Researcher: We have a 76-residue minibinder against the endoribonuclease YbeY, modelled on a sequence that may be only one domain of it. Target sequence: MNHAPSPLPNVTVAVQSDDLEDCVGVPAPEWLAAAVRHGLAQALPADTVGQVSLLITDDATVRELNRQYRGLDETTDVLSFSAEHGGHWEGTDTSSPLTGEGWGENEPPGQFPIPDDEPPPIGDIVVSLPYAARQAEQQGIPLCRELALLLVHGALHLLGHDHYDDGERAEMQQLERLALDAFSSESGFTGSYHRHPCERTSPRT
Starting binder sequence: PSPRYRRAEEALAAGYAVLREGREEGISPERREELRRRAEELRPELQEAADWARSQGLDERELLRVQRRLYMAFPQ

Here is the predicted structure of the unmutated complex.
């Protein structure tokens, strides 16, 4: 289904890469951030303000984060940690609480404040570069194409597209395809195979 | 607010300060190493705060999120 293109959400993507200096396949932080934002655009309005933290790292770090925060002692290609914001307060239904008199009774249930100058967190994405490289090689595709898929996939998971039934899985795959098509058009990503490195294909200006 | 709640708030604010400074351009390698050490010190403090918050029925997710982001920004 064709639809009018939407502007990308105004989400800050803080990109960190571990010491991967000898790896020629890691795209620039701006490229990685754009892939994430295209994934988010599938469900977030363009005027959304928020932050995603992105780490490109190795298998050991992914395994440790998976063990520490998910209880699974194994590596994987991508981890997503959703912020699970309680945006359900649209139930500012003041007729429900009888408690407006006591100040403590109406306080939120013990949420800790985010500083005013921090964008609201959407979540965190962690990618194992070696894992992605092995998958790309096994599938015969460029590493940058695999990375784009993992970043879009991780972004959709942050938004709650993490359903196990067949209908929801097909829907997520459709959103991934749409995001990747849009990202490929913007980035000048040609899909030409490169060893591990992804090269810029846009004209120099 | 209880002393433990205040300690949790302080750990959270300190974590945000480390993350914010770590994103600045032009940070000297020596200052970056100081931030790494601060992140390492804050991670167990944030863990204690998160465990306490959970035990009180408070929402510990922001404490854990900052802890994870510190790990991600200053791995080791």
């Amino acid at each position: 289904m064709n639809h009018a293109p939407s502007p990308l959400p105004n989400v800050t993507v803080a990109v960190q890469s571990d010491d991967l200096e000898d790896c020629v396949g890691v795209p620039a932080p701006e490229w990685l951030a754009a892939a994430v934002r295209h994934g988010l655009a599938q469900a977030l309005p363009a005027d959304t303000v928020g932050q995603v933290s992105l780490l490109i790292t190795d298998d050991a770090t992914v395994r440790e984060l998976n063990r520490q925060y998910r209880g699974l002692d194994e590596t994987t290609d991508v981890l997503s940690f959703s912020a699970e914001h309680g945006g359900h307060w649209e139930g500012t239904d003041t007729s429900s609480p009888l408690t407006g008199e006591g100040w403590g009774e109406n306080e939120p249930p013990g949420q800790f404040p985010i500083p005013d100058d921090e964008p609201p967190p959407i979540g965190d994405i962690v990618v194992s570069l070696p894992y992605a490289a092995r998958q790309a090689e096994q599938q015969g595709i460029p590493l940058c194409r695999e990375l784009a898929l993992l970043l879009v996939h991780g972004a959709l998971h942050l938004l709650g597209h993490d359903h196990y039934d067949d209908g929801e899985r097909a829907e997520m795959q459709q959103l991934e395809r749409l995001a990747l098509d849009a990202f490929s058009s913007e980035s000048g990503f040609t899909g030409s195979y490169h060893r591990h490195p992804c090269e810029r294909t846009s004209p120099r200006t | 607010p209880s002393p433990r709640y205040r300690r949790a708030e302080e750990a959270l604010a300190a974590g945000y300060a480390v993350l914010r400074e770590g994103r600045e351009e032009g940070i000297s390698p020596e200052r970056r190493e100081e931030l790494r050490r601060r992140a390492e010190e804050l991670r167990p403090e944030l863990q204690e705060a998160a465990d306490w918050a959970r035990s009180q029925g408070l929402d510990e997710r922001e404490l854990l999120r900052v802890q994870r982001r510190l790990y991600m920004a200053f791995p080791q």
Where does the binder sit?

Modeller: Mostly against a target loop running from Gly110 to Pro121, with Phe112 at its centre. From the binder, Tyr5, Ala8, Glu9 and Leu12 on helix 1, Ala53 on helix 2, Leu58 in a loop and Leu63 on helix 3 all touch Phe112. Further along helix 1, Arg20 and Arg23 pair with acidic Asp117 and Glu118. Helix 3 also crosses the target's Tyr69, Phe81 and Asp124, and its Met72 lies among strand residues including Ser53, Leu55 and Val126. None of this has been tested at the bench: the structures and the effects we discuss are both computed by a structure prediction model.

Researcher: Round one is A73Y, near the end of helix 3. Would it tighten or loosen the grip on the target?

Modeller: Loosen it, according to the prediction. Ala73 only grazes target Gln16. Tyr73 packs on Gln16 and Ser53 and hydrogen-bonds to Ser53 and the backbone of Ala14, so the contacts don't explain the loss. The larger side chain may cost more in fit than it gains, but that is a guess. Ala73 stays.

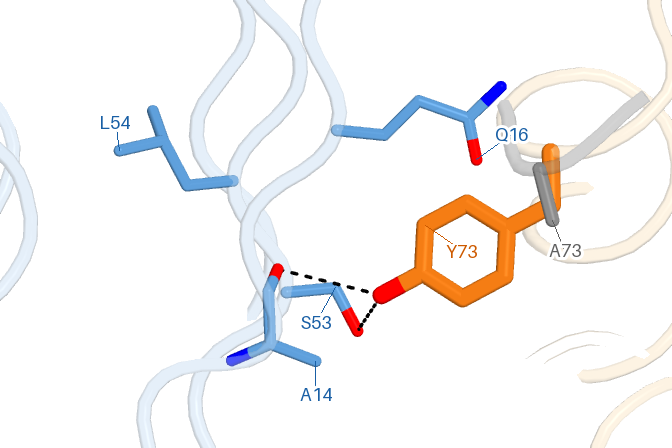
A73Y on the binder, with the old side chain in gray, the new one in orange and target residues Ala14, Gln16, Ser53 and Leu54 in blue. These views use one predicted model apiece and draw its polar contacts as dashes; the text follows the consensus of the predictions, so the two can differ.

Researcher: Next, R23Q on helix 1. Rate it as a modification to the binder's binding.

Modeller: Neutral, most likely. Arg23 forms a salt bridge with target Glu118, while the uncharged Gln23 cannot and only brushes Ala14 and Gln51. The predicted binding hardly moves, perhaps because Arg20 still reaches the same acidic patch. With no gain, the parent keeps Arg23.

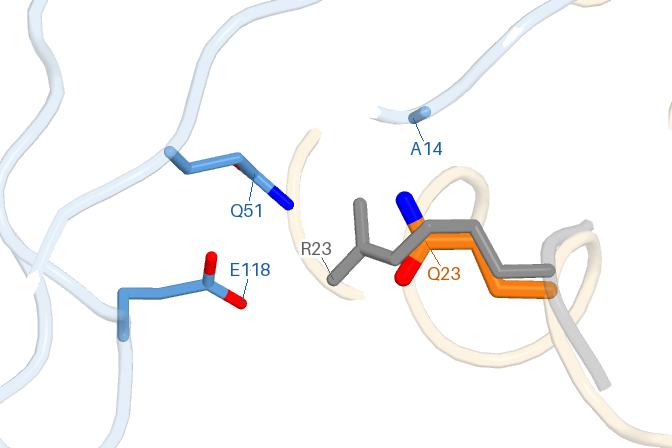
R23Q on the binder, shown with target residues Ala14, Gln51 and Glu118.

Researcher: Now R65Y, on helix 3. Could it give the binder a tighter hold on the target?

Modeller: No, a much looser hold is predicted. Arg65 packs on target Pro121. Tyr65 covers more, touching Ala83, Pro121, Gly123 and Asp124, but the neighbouring Arg69 loses its hydrogen bond to Ser53 and merely packs there. Perhaps the bulky ring disturbs its surroundings. The parent is still the starting design.

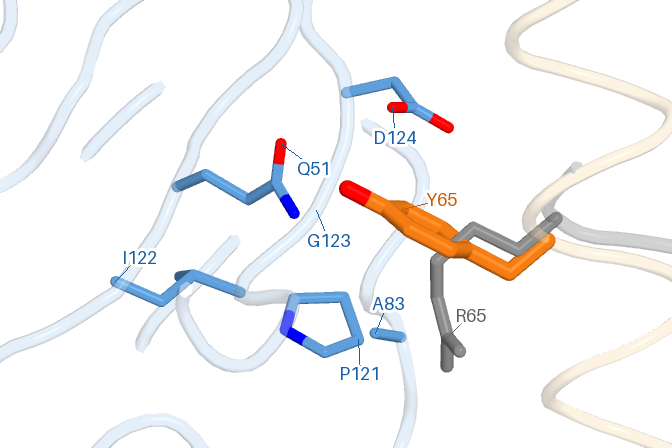
R65Y on the binder, shown with target residues Gln51, Ala83, Pro121, Ile122, Gly123 and Asp124.

Researcher: Same position, different side chain: R65L. Would this variant be preferred over the parent for engaging the target?

Modeller: Yes, it is predicted to bind better. Leu65 packs on both Ala83 and Pro121, where Arg65 had only Pro121. Nearby, the Arg69 side chain gains a hydrogen bond to the backbone of Gly123, and the backbone of Met72 gains one to Gln16. A likely reason is that a compact apolar side chain suits Ala83 and Pro121. R65L is carried forward into the new parent.

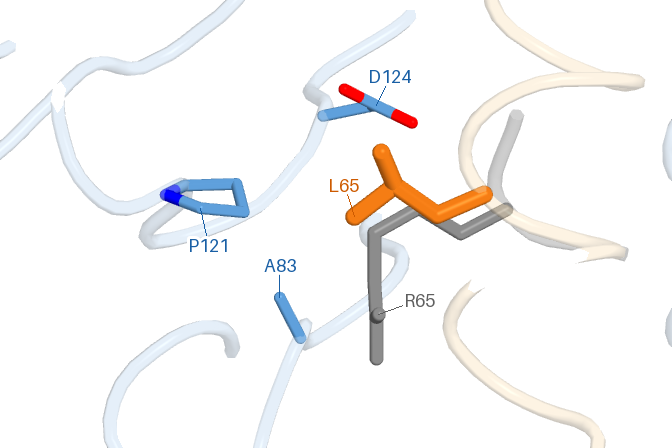
R65L on the binder, shown with target residues Ala83, Pro121 and Asp124.

Researcher: Next door is L64D. Would that tighten or loosen the grip?

Modeller: Loosen it, the model suggests. In the parent, Leu64 packs on target Tyr69. Asp64 keeps no steady contact with the target, and the backbone hydrogen bond from Arg68 to Tyr69 goes too. The small, charged side chain probably cannot replace leucine's apolar contact with the tyrosine. Leu64 stays.

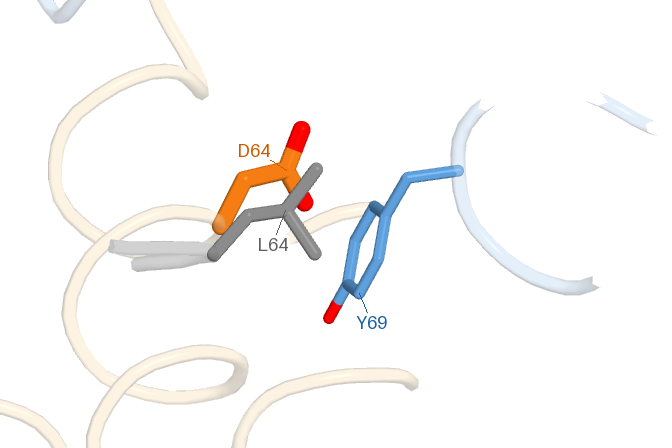
L64D on the binder, shown with target residue Tyr69.

Researcher: Then R68M, one turn further along helix 3. How do you rate it for binding?

Modeller: Harmful, most likely, and by a wide margin. Arg68 packs on the target's Leu65, Tyr69 and Phe81 and forms a salt bridge with Asp124. Met68 still touches Tyr69, Phe81 and Asp124, but it has no charge to pair with the aspartate, which is probably the main cost. The backbone hydrogen bond to Tyr69 and Arg69's bonds to Gln51 and Ser53 are lost as well. The parent is unchanged.

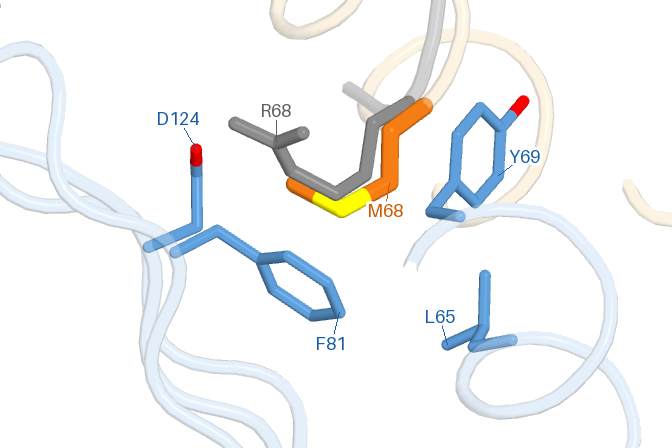
R68M on the binder, shown with target residues Leu65, Tyr69, Phe81 and Asp124.

Researcher: E62L, at the start of helix 3: could it give a tighter hold?

Modeller: Yes, a tighter hold is predicted. Glu62 packs on target Ile114, and Leu62 packs on both Ile114 and Phe112. An apolar side chain plausibly suits those two apolar neighbours better than a charged one. Elsewhere, the backbone of Ala73 gains a hydrogen bond to Gln16, while Leu12 loses its contact with Phe112. E62L joins R65L in the parent.

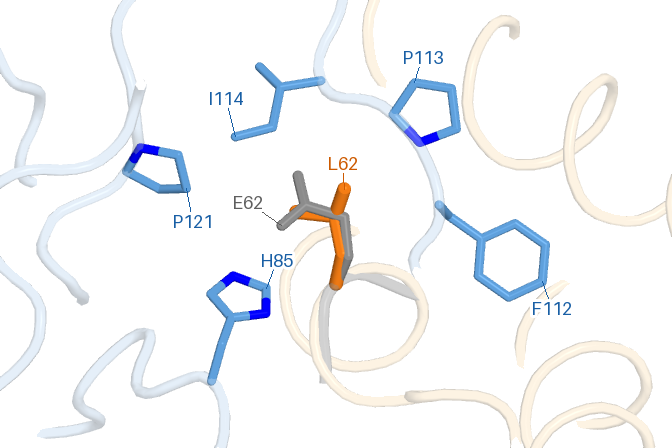
E62L on the binder, shown with target residues His85, Phe112, Pro113, Ile114 and Pro121.

Researcher: This round has three mutations: Y5W on helix 1, L58Y in the loop before helix 3, and P75G near the end of the chain. Would the variant be preferred over the parent?

Modeller: Yes, it is expected to bind better, though the credit can't be divided among the three. Tyr5 packs on Phe112 and hydrogen-bonds to the backbone of Gln111. Trp5 gives up that bond and packs on Gly110, Gln111 and Phe112. Tyr58 keeps leucine's contact with Gly110 but not the one with Phe112, and Gly75 drops proline's slight contacts. The broad, aromatic Trp5 may be what helps, but no variant isolates it. All three mutations enter the parent.

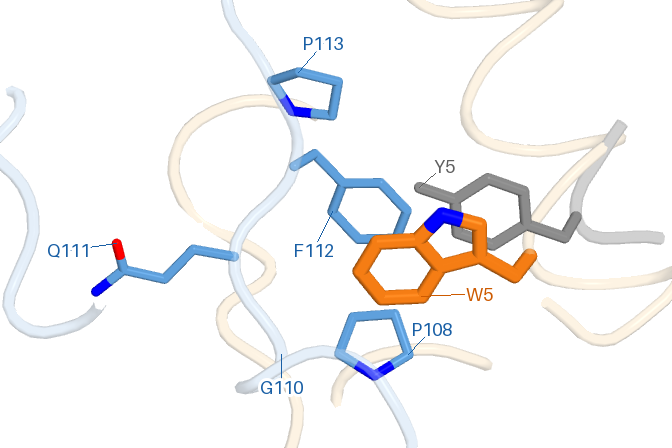
Y5W on the binder, shown with target residues Pro108, Gly110, Gln111, Phe112 and Pro113.

Researcher: M72Q, late in helix 3. Tighter or looser?

Modeller: Much looser, by the model's estimate. Met72 packs on the target's Ser53, Leu55, Asp124 and Val126. Gln72 keeps only Leu55, plus the backbone hydrogen bond to Gln16. A polar side chain is probably a poor match for a spot lined partly by leucine and valine. Arg69 also loses its hydrogen bond to Ser53. Met72 remains.

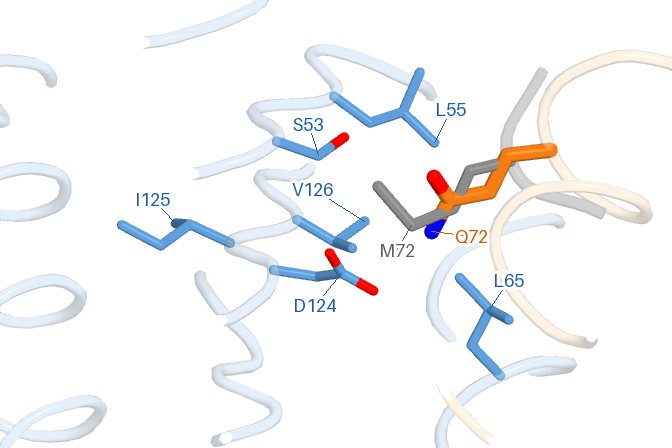
M72Q on the binder, shown with target residues Ser53, Leu55, Leu65, Asp124, Ile125 and Val126.

Researcher: Another triple: W5M on helix 1, with L63Y and A73N on helix 3. Rate the set.

Modeller: Harmful, most likely, and strongly so. Trp5 packs on Gly110, Gln111 and Phe112, whereas Met5 only grazes Gly110. Tyr63 still packs on Phe112, as Leu63 does, and Asn73 grazes Gln16 just as alanine does. Ala8 and Ala53 both lose Phe112. The contacts point towards position 5, where the flat aromatic surface is gone, but the three changes came together and none can be blamed alone. The parent holds.

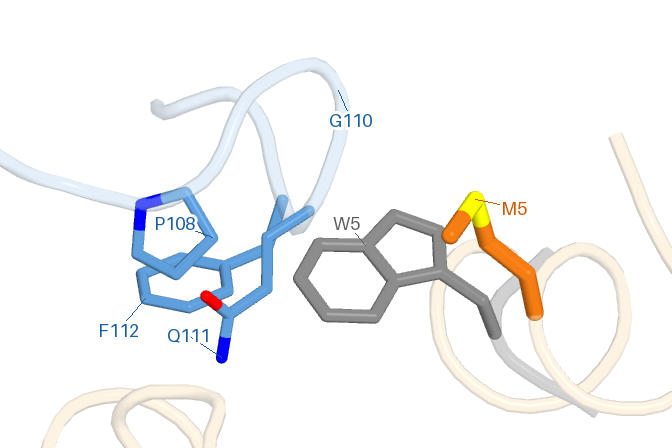
W5M on the binder, shown with target residues Pro108, Gly110, Gln111 and Phe112.

Researcher: Y71H, on helix 3. Could that improve the hold?

Modeller: No, the hold likely stays similar. Tyr71 packs on the target's Glu64 and Leu65. His71 keeps both contacts and adds hydrogen bonds to Glu64 and Gln68, yet the prediction barely shifts. Perhaps these polar bonds at the surface are worth little overall. Tyr71 stays in the parent.

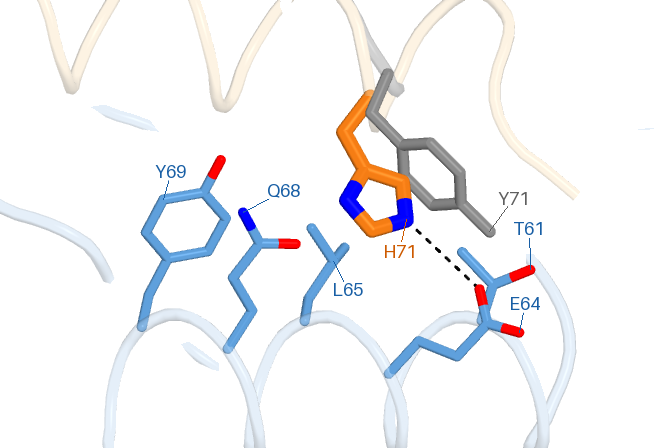
Y71H on the binder, shown with target residues Thr61, Glu64, Leu65, Gln68 and Tyr69.

Researcher: Now W5T and A8W on helix 1, together with L62M on helix 3. Is this variant preferred over the parent?

Modeller: No, the parent is predicted to bind better. Thr5 has no steady contact with the target, so tryptophan's packing is lost. Trp8 reaches Pro109, Phe112 and Pro113, while Met62 keeps Phe112 but swaps Ile114 for Pro121. Glu9 loses both Phe112 and Pro113. One reading is that a large ring at position 8 doesn't replace the one at position 5, but the mutations aren't separated. None is kept.

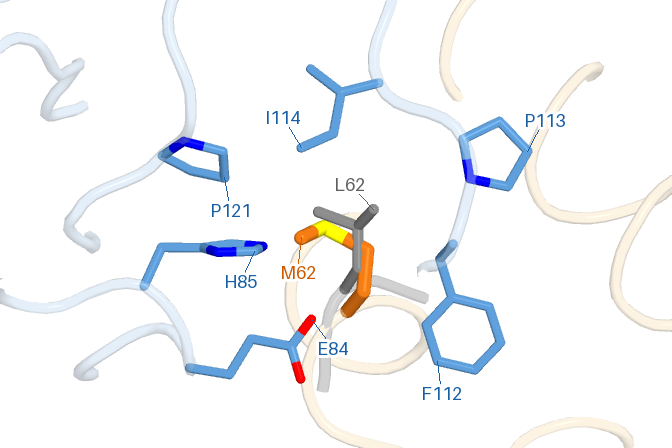
L62M on the binder, shown with target residues Glu84, His85, Phe112, Pro113, Ile114 and Pro121.

Researcher: Back to position 71 with Y71M. Would it tighten or loosen the grip?

Modeller: Neither, likely. Met71 packs on the same two target residues as Tyr71, Glu64 and Leu65. The simplest inference is that this spot needs only some side chain to cover it, not an aromatic ring in particular. The parent keeps Tyr71.

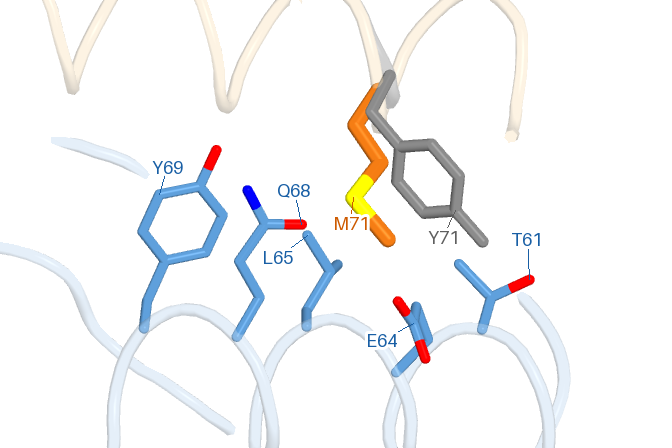
Y71M on the binder, shown with target residues Thr61, Glu64, Leu65, Gln68 and Tyr69.

Researcher: Three on helix 3 at once: L63I, L65F and Y71L. How do they rate?

Modeller: Harmful, most likely, with a large drop. Ile63 still packs on Phe112. Phe65 keeps Ala83 and Pro121 and adds Asp124, while Leu71 keeps the target's Leu65 but loses Glu64. Around them, Asp59 loses Gln111, and the Arg69 side chain loses its hydrogen bond to the backbone of Gly123. The bulkier ring at 65 may be part of the problem, as R65Y also fared badly, but this round can't prove it. The parent stands.

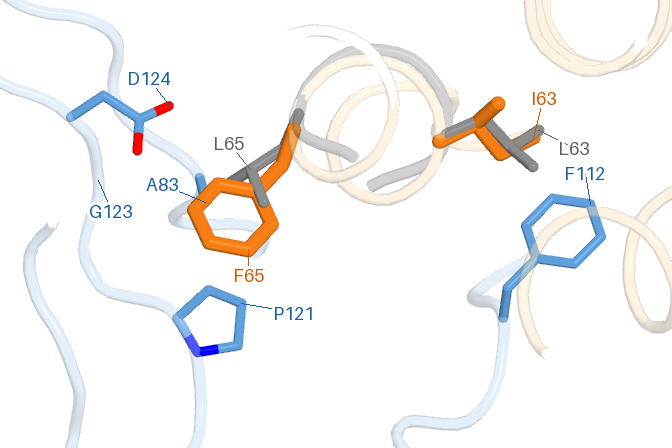
L63I and L65F on the binder, shown with target residues Ala83, Phe112, Pro121, Gly123 and Asp124.

Researcher: R20K, on helix 1. Could it give the binder a tighter hold?

Modeller: No, a similar hold is predicted. Arg20 forms salt bridges with Asp117 and Glu118, and Lys20 keeps only the one with Asp117. Preserving the positive charge is probably enough here. Arg20 stays.

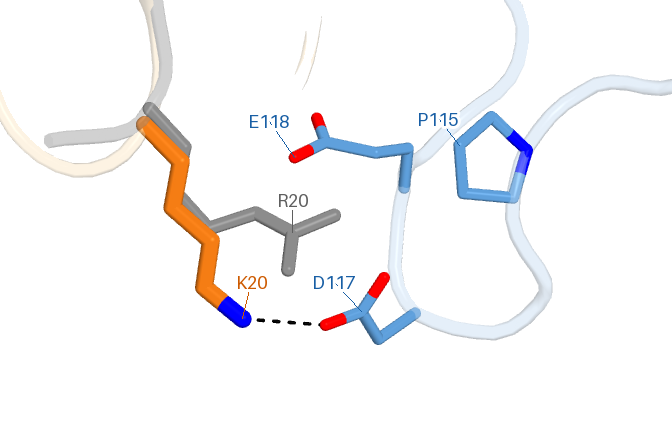
R20K on the binder, shown with target residues Pro115, Asp117 and Glu118.

Researcher: R69F and M72H on helix 3, plus Q76N at the very end of the chain. Would this one be preferred?

Modeller: No, the parent is predicted to bind far better. In the parent, Arg69 pairs with Asp124 and hydrogen-bonds to Gln51, Ser53 and the backbone of Gly123, Met72 packs among the strands, and Gln76 has no steady contact. The model can't place any of the three new side chains reliably, so their contacts can't be read. Losing arginine's charge is a plausible cost, but the mutations remain entangled. All three are dropped.

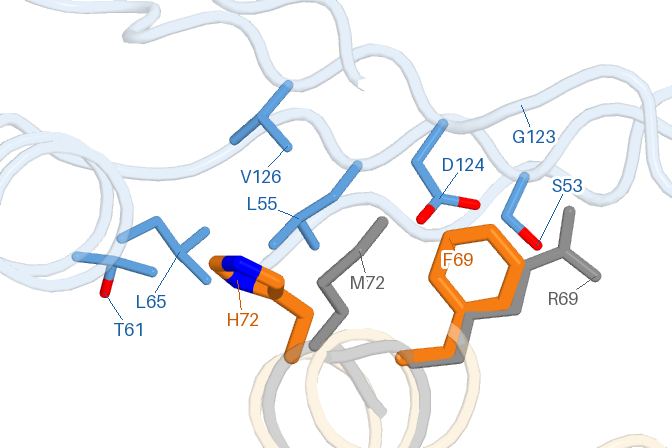
R69F and M72H laid onto the earlier design's pose, shown with target residues Ser53, Leu55, Thr61, Leu65, Gly123, Asp124 and Val126.

Researcher: R69W on its own, then. Tighter or looser?

Modeller: Looser, on this prediction. Trp69 packs on the target's Gln51, Ser53, Pro121 and Asp124 and hydrogen-bonds to Asp124. It can't form arginine's salt bridge, though, and the hydrogen bonds to Gln51, Ser53 and the Gly123 backbone disappear. Contact area probably doesn't make up for the lost charge and polar bonds. Arg69 stays.

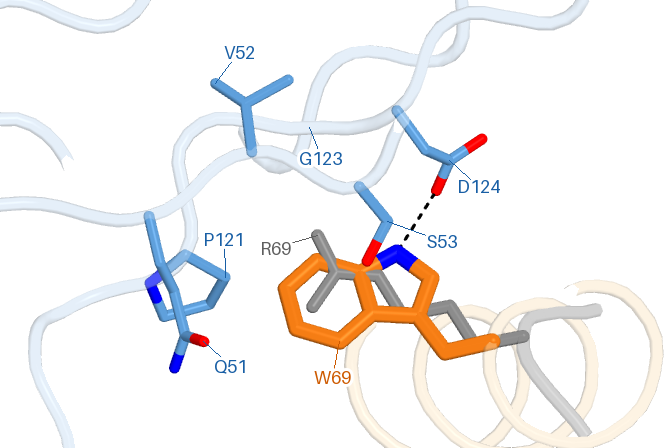
R69W on the binder, shown with target residues Gln51, Val52, Ser53, Pro121, Gly123 and Asp124.

Researcher: L62Q, L64E and L65R, all on helix 3. Rate the combination.

Modeller: Harmful, most likely. Gln62 keeps Phe112 and hydrogen-bonds to its backbone, but loses Ile114. Glu64 grazes Tyr69 much as leucine does in this parent, and Arg65 still packs on Ala83 and Pro121. Arg61 loses its packing on Glu84. Swapping three apolar side chains for polar or charged ones probably suits this surface poorly, though the shares can't be separated. The parent is unchanged.

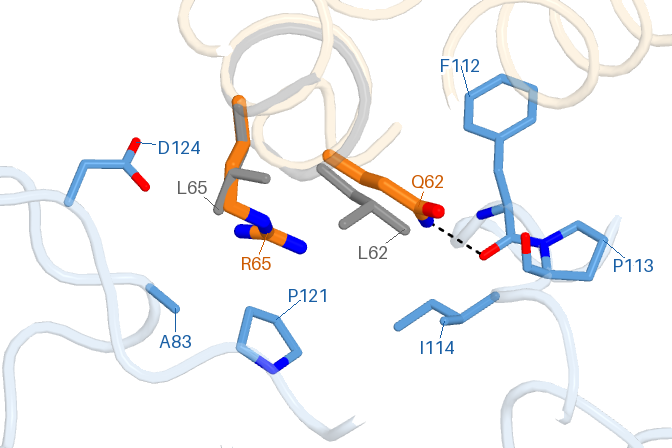
L62Q and L65R on the binder, shown with target residues Ala83, Phe112, Pro113, Ile114, Pro121 and Asp124.

Researcher: Which design comes out on top?

Modeller: The one from the Y5W, L58Y and P75G round, which also carries R65L and E62L. It is predicted to bind far better than the starting design, and its modelled interface is confident. Final sequence: PSPRWRRAEEALAAGYAVLREGREEGISPERREELRRRAEELRPELQEAADWARSQGYDERLLLLVQRRLYMAFGQ

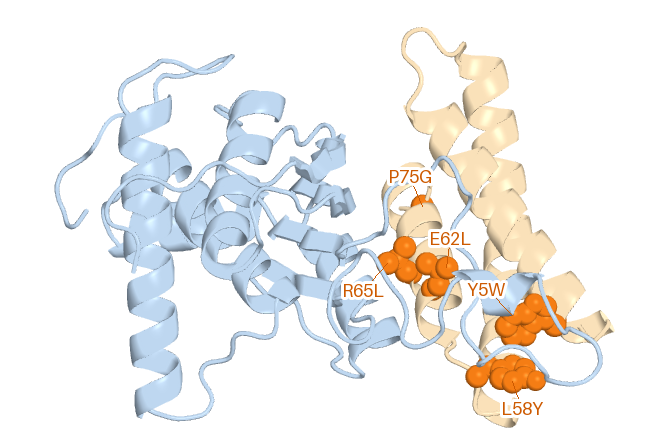
The whole final complex, with the target in pale blue, the binder in pale orange and the side chains that differ from the start as orange spheres.

Researcher: So what does this target want from a binder?

Modeller: Around Phe112, the predictions favor apolar cover. Leucine at 62 beats glutamate in a direct swap, and tryptophan at 5 belongs to the best design, though its own share is untested. At 65 they favor leucine over arginine, and tyrosine there does badly; phenylalanine also sits in a losing set. Leucine at 64 is favored over aspartate, and methionine at 72 over glutamine.

Asp124 calls for positive charge. Arginine is favored at both 68 and 69, since methionine at 68 and tryptophan at 69 each lose ground alone. Position 73 seems best left small, as tyrosine is worse despite its extra contacts.

Some positions are forgiving. Lysine serves as well as arginine at 20, glutamine at 23 costs little, and histidine or methionine can stand in for tyrosine at 71. What the predictions warn against is putting polar groups where the helix meets apolar residues, giving up the arginines that face Asp124, and assuming that more contacts mean tighter binding.